# A nanobody against an ABM domain-containing protein

A phenylalanine set in a helix is the most distinctive residue of this site, which lies on an ABM domain-containing protein from Dermatophilaceae and spans helix, loop and strand. The binder was a 121-residue nanobody. Nothing was measured: every structure and outcome here came from computational prediction.

Target sequence: MTSFYAEFTAAAGREDDCARLVADYTQATRAEEGCVVFEPYVERDRPRRYFIYEVYEDDQAFADHVASPHGVQFNEQLGDVIEEDASRLKFLDRPPLND

Starting nanobody: QVQLVESGGGLVQPGGSLRLSCAASGITADILFSGWYRQAPGKQRELVARSVLGKSPDYADSVKGRFTISRDNDKSTVYLQMNSLKPEDTAVYYCNILAIVLRDYTLYYSWGQGTQVTVSS

Residues are numbered sequentially along each chain, without an antibody numbering scheme. Each variant was made from the incumbent, the best design up to that point, and compared with it.

## 1. Leucine 53 to isoleucine

The binder's Leu53, in CDR2, had no assignable contacts because the starting design could not be placed reliably on the target. Mutating it to isoleucine left predicted binding about as it was, and the incumbent stayed. The placement remained uncertain, perhaps because one aliphatic side chain offered little that the other lacked.

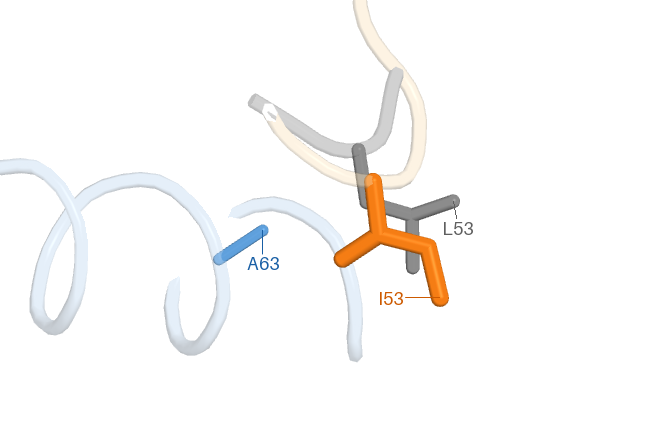
Leucine 53 to isoleucine near the target's Ala63, with the old side chain gray, the new one orange and target residues blue. Only one of the repeated predictions is pictured each time, with dashes for its possible hydrogen bonds; the text follows the consensus of the predictions, so the two can differ.

## 2. Leucine 53 to lysine

The same Leu53, still without known partners, became lysine. Predicted affinity rose, and this variant became the incumbent. The binder now took a definite position, with Lys53 making a backbone hydrogen bond to the target's Gln60. A flexible, charged side chain may suit this spot better than a greasy one, although a backbone bond does not itself explain the preference.

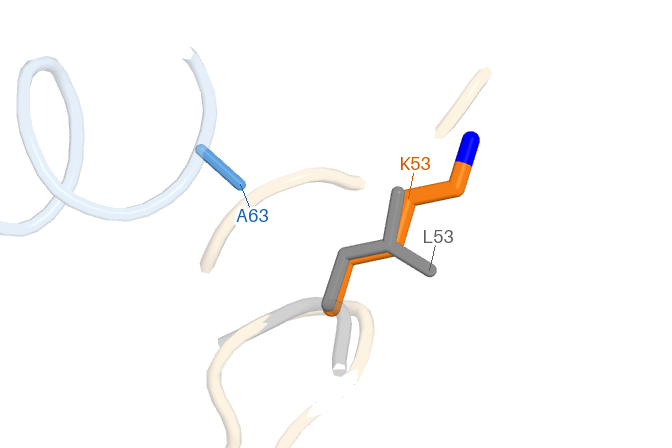
Leucine 53 to lysine, shown with the target's Ala63.

## 3. Leucine 107 to proline, tyrosine 108 to aspartate

In CDR3, Leu107 shared a main-chain hydrogen bond with the target's Ser87 and rested against its Leu89, while Tyr108 grazed its Ala86. With proline and aspartate in their places, much predicted affinity was lost. No reliable pose remained. Proline lacks a backbone NH and could have disrupted the pairing with Ser87, but the mutations were not separated.

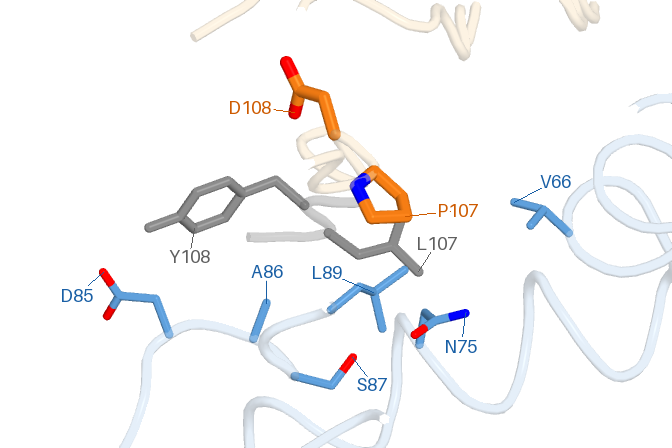
Leucine 107 to proline and tyrosine 108 to aspartate, with the target's Val66, Asn75, Ala86, Ser87 and Leu89.

## 4. Aspartate 104 to leucine, threonine 106 to tyrosine

Both CDR3 residues made only light contact, Asp104 with the target's Arg88 and Leu89, and Thr106 with its Ala86, Ser87 and Arg88. The binder carrying leucine and tyrosine there was predicted to underperform the incumbent badly. Its placement became uncertain. Losing a negative charge near Arg88 or adding bulk beside the target's strand could each have been responsible.

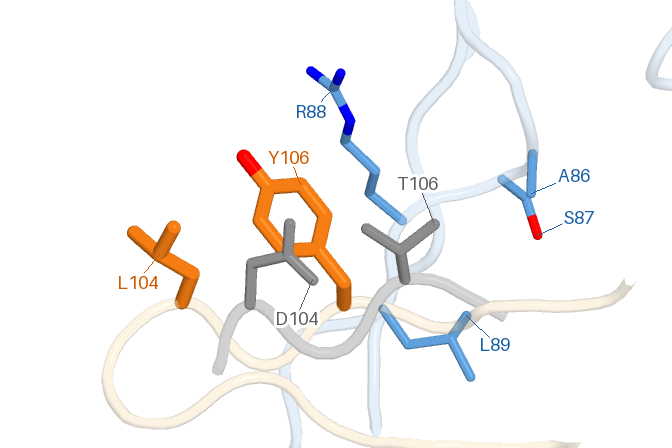
Aspartate 104 to leucine and threonine 106 to tyrosine, beside target residues Ala86 to Leu89.

## 5. Glycine 54 to arginine, tyrosine 109 to phenylalanine

Gly54 in CDR2 brushed the target's Gln60, and Tyr109 in CDR3 lay against its Val72, Asn75 and Glu76. Mutating them to arginine and phenylalanine weakened predicted binding. The model no longer settled on a pose. The CDR2 loop may need glycine's backbone freedom, or the tyrosine hydroxyl may matter beside its polar neighbours.

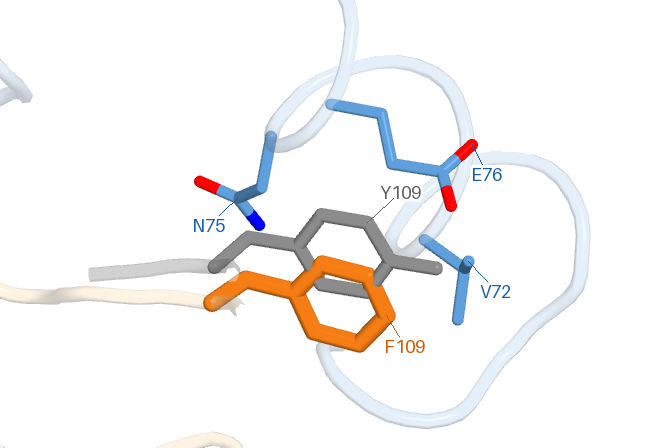
Tyrosine 109 to phenylalanine, with the target's Val72, Asn75 and Glu76.

## 6. Phenylalanine 33 to isoleucine, aspartate 104 to tyrosine

Phe33 in CDR1 leaned on the target's Ala67, and Asp104 skimmed its Arg88 and Leu89. The binder was modified with isoleucine and tyrosine, and its computed affinity fell sharply. No contacts could be trusted. Either the loss of a flat ring against the helix or the loss of the acid could account for this.

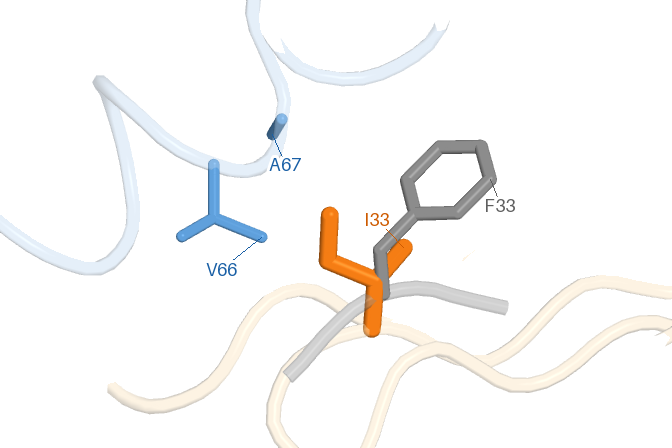
Phenylalanine 33 to isoleucine, with the target's Val66 and Ala67.

## 7. Leucine 32 to isoleucine, isoleucine 100 to glutamine

Leu32 in CDR1 contacted the target's Phe62 and Val66, while Ile100 in CDR3 contacted its Phe62 and Phe91. Exchanging them for isoleucine and glutamine cost a great deal of predicted affinity. The pose became indeterminate. A polar amide would probably sit poorly against aromatic rings, though the altered branching at position 32 may also have contributed.

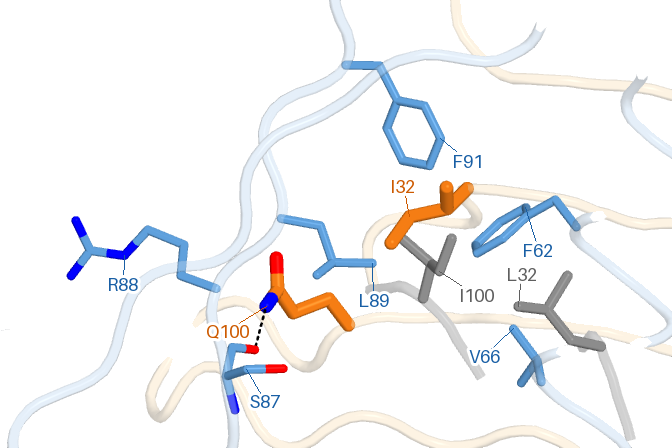
Leucine 32 to isoleucine and isoleucine 100 to glutamine, with the target's Phe62, Val66, Leu89 and Phe91.

## 8. Phenylalanine 33 to tryptophan

Phe33, which rested on the target's Ala67, was enlarged to tryptophan. This binder underperformed the incumbent in the prediction. It could not be docked with confidence, suggesting that the fused ring was too large or wrongly shaped for the space against the helix.

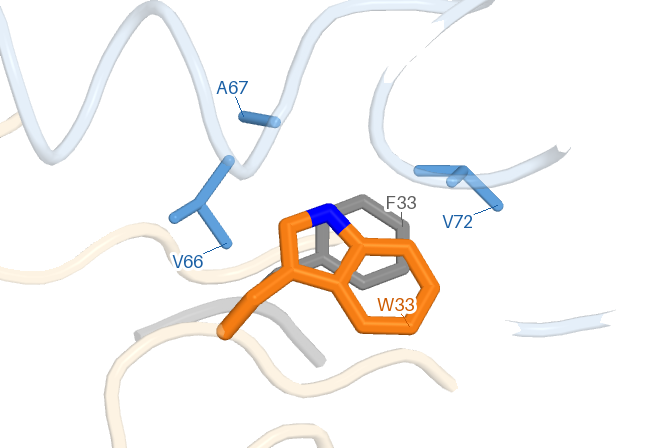
Phenylalanine 33 to tryptophan, with the target's Val66, Ala67 and Val72.

## 9. Leucine 107 to glutamate

Leu107 paired its backbone with the target's Ser87 and touched its Leu89. A glutamate at this position greatly weakened predicted binding. The model found no dependable arrangement. Glutamate can make the same backbone bond, so the likelier problem was a charge placed against a hydrophobic surface.

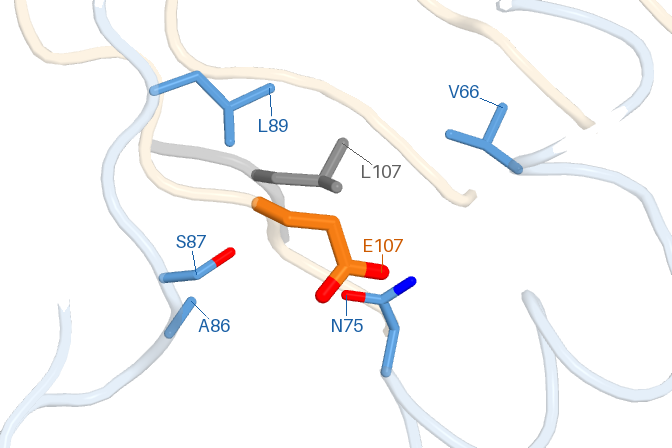
Leucine 107 to glutamate, laid onto the earlier design's pose, with the target's Val66, Asn75, Ser87 and Leu89.

## 10. Lysine 55 to arginine

Lys55 in CDR2 formed a salt bridge with the target's Asp64. With its mutation to arginine, predicted affinity rose, and the variant became the incumbent. Arg55 kept the salt bridge and also lay against the target's Gln60. Its longer reach and broad guanidinium group probably let it cover more of the helix while still pairing with the acid.

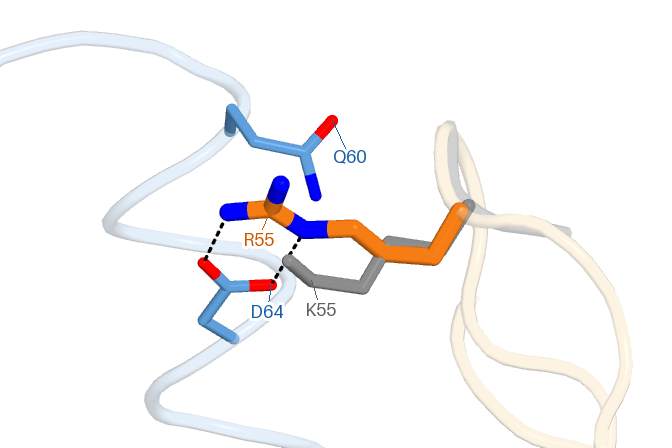
Lysine 55 to arginine, with the target's Gln60 and Asp64.

## 11. Lysine 53 to histidine

Lys53 made a backbone hydrogen bond to the target's Gln60. As a result of its mutation to histidine, predicted affinity was lost. His53 made the same bond, so the contacts did not explain the drop. Lysine's positive charge, which leucine, isoleucine and usually histidine lack, may have been the difference.

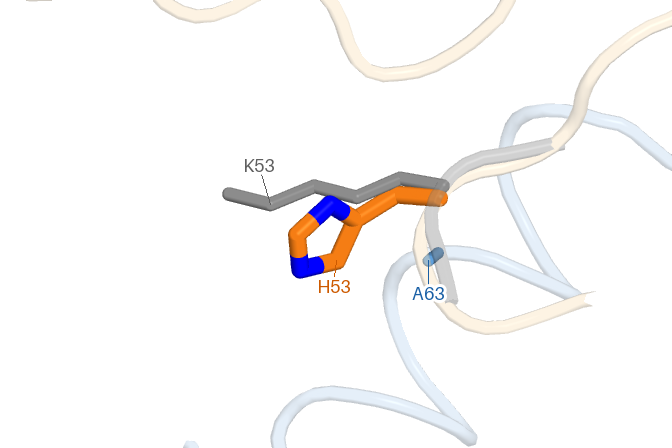
Lysine 53 to histidine, shown with the target's Ala63.

## 12. Glycine 54 to alanine, aspartate 104 to glycine

Gly54 lightly touched the target's Gln60, and Asp104 now had a backbone hydrogen bond to its Arg88. The binder with alanine and glycine at these positions was predicted to fall far short of the incumbent. Its pose was unresolved. Alanine may have strained CDR2, or glycine may have loosened CDR3 while removing its charge near Arg88.

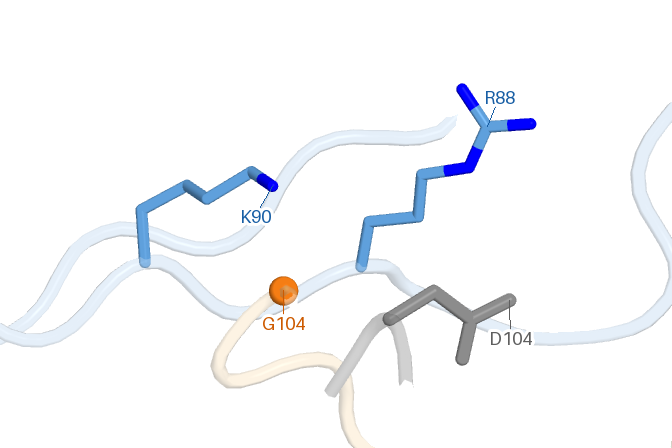
Aspartate 104 to glycine, with the target's Arg88 and Lys90.

## 13. Tyrosine 105 to phenylalanine

Tyr105 in CDR3 bonded main chain to main chain with the target's Leu89 and nestled against both that residue and Phe91. Mutation to phenylalanine left predicted binding essentially unchanged, and the incumbent was kept. Phe105 retained the bond and the Phe91 contact, though not the packing against Leu89. The hydroxyl therefore seemed dispensable.

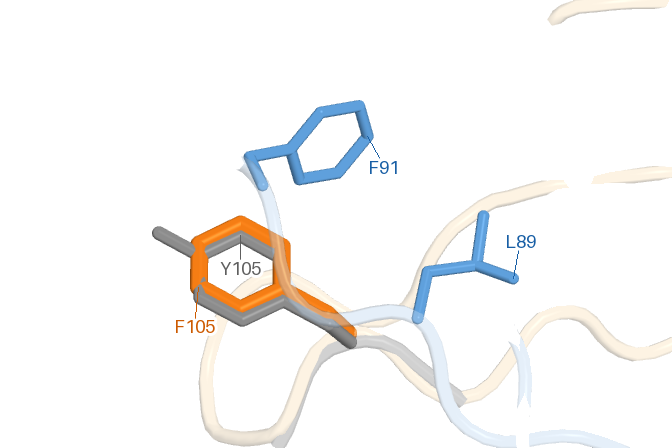
Tyrosine 105 to phenylalanine, with the target's Leu89 and Phe91.

## 14. Aspartate 104 to lysine

Asp104, with its backbone hydrogen bond to the target's Arg88, was mutated to lysine on its own. Computed affinity fell steeply. Lys104 lost the bond and only grazed Arg88, plausibly because the two positive charges repelled. A preference for an acid here would also fit the paired variants that carried leucine, tyrosine or glycine.

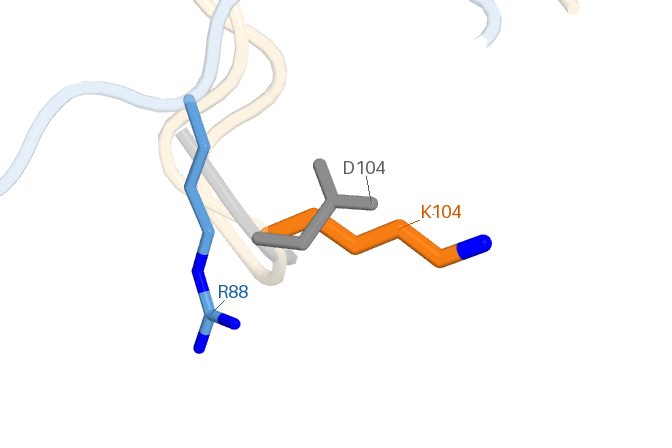
Aspartate 104 to lysine, with the target's Arg88.

## 15. Lysine 53 to histidine, tyrosine 109 to threonine

Lys53 had its backbone bond to the target's Gln60, and Tyr109 covered its Val72, Asn75 and Glu76. With histidine and threonine substituted, a large amount of predicted affinity was lost. His53 kept the bond, Thr109 reached only Asn75, and the binder's framework Trp111 came to rest against Glu76. Histidine alone had cost less, so the small threonine probably added to the damage by leaving helix surface uncovered.

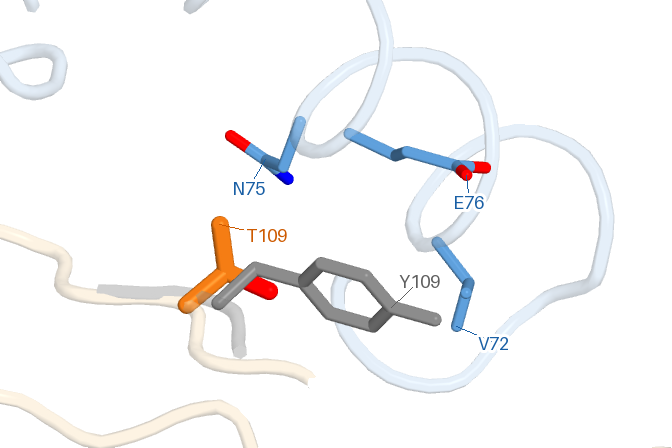
Tyrosine 109 to threonine, with the target's Val72, Asn75 and Glu76.

## 16. Leucine 107 to methionine

In this incumbent, Leu107 sat against the target's Val66 and Asn75 and shared a backbone bond with its Ser87. The binder with methionine was predicted to outbind the incumbent and replaced it. Met107 kept the bond, while its side chain contacted the target's Leu89 instead. Unlike proline or glutamate, methionine offers both a backbone NH and a nonpolar side chain, and being unbranched it may have fitted better than leucine.

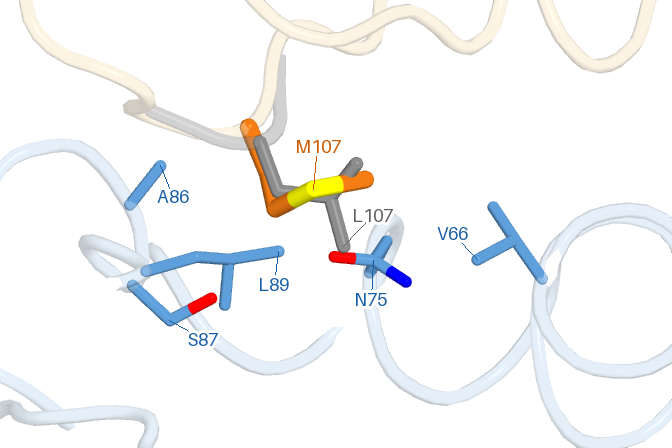
Leucine 107 to methionine, with the target's Val66, Asn75, Ser87 and Leu89.

## 17. Leucine 32 to tyrosine, phenylalanine 33 to tyrosine

Leu32 contacted the target's Phe62 and Val66, and Phe33 its Ala67 and Val72. Mutating both to tyrosine strengthened predicted binding, and the variant became the incumbent. Tyr32 added the target's Ala63 to the earlier contacts, Tyr33 kept the same partners, and the binder's Trp111 gained a hydrogen bond to Glu76. Broader coverage of the helix may explain the gain, but neither mutation could be credited alone.

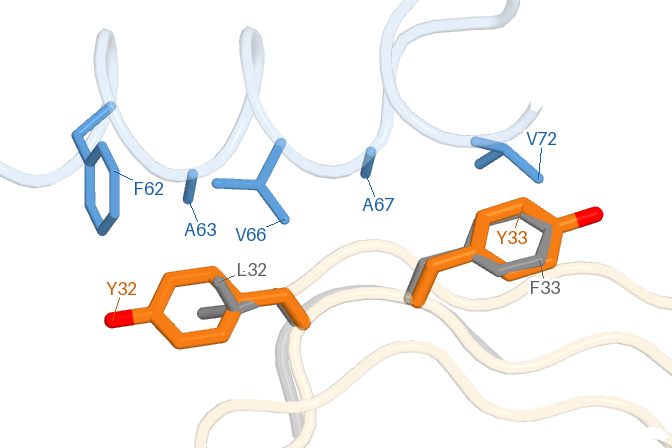
Leucine 32 to tyrosine and phenylalanine 33 to tyrosine, with the target's Phe62, Ala63, Val66, Ala67 and Val72.

## What the target wants from a binder

The best design overall carried Tyr32, Tyr33, Lys53, Arg55 and Met107. It was predicted to bind far better than the start, with a confidently modelled interface.

Final nanobody: QVQLVESGGGLVQPGGSLRLSCAASGITADIYYSGWYRQAPGKQRELVARSVKGRSPDYADSVKGRFTISRDNDKSTVYLQMNSLKPEDTAVYYCNILAIVLRDYTMYYSWGQGTQVTVSS

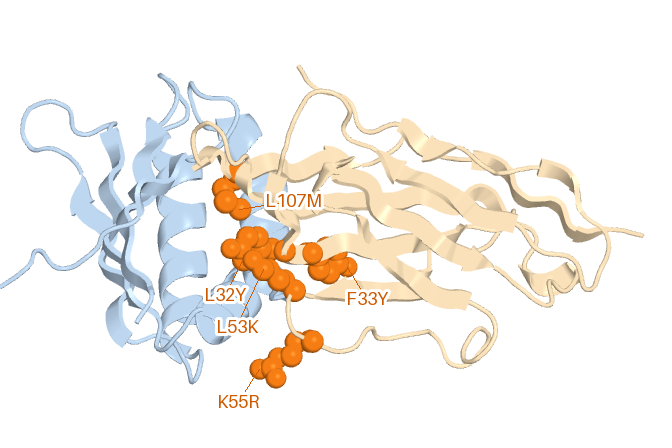
The whole final complex, with the target pale blue, the binder pale orange and side chains that differ from the start as orange spheres.

The predictions favored aromatic and nonpolar cover for the target's helical surface. The binder's Tyr32 and Tyr33 spanned Phe62, Ala63, Val66, Ala67 and Val72, supported by its Val52, Leu98 and Ile100, while its Tyr109 lay across Val72, Asn75 and Glu76. Both Tyr109 and Trp111 hydrogen-bonded to that glutamate. Near the target's Gln60 and Asp64, they favored basic CDR2 residues: lysine at 53 and arginine at 55.

Along the target's Ser87 to Phe91, the predictions favored a CDR3 that pairs through its backbone, with aspartate at 104 near Arg88, tyrosine or phenylalanine at 105, and methionine at 107. They disfavored tryptophan at binder position 33, histidine at 53, lysine at 104 and glutamate at 107. Replacing the binder's Gly54, Ile100, Thr106, Tyr108 or Tyr109, or putting proline at 107, also looked risky, although these were tested only alongside other mutations.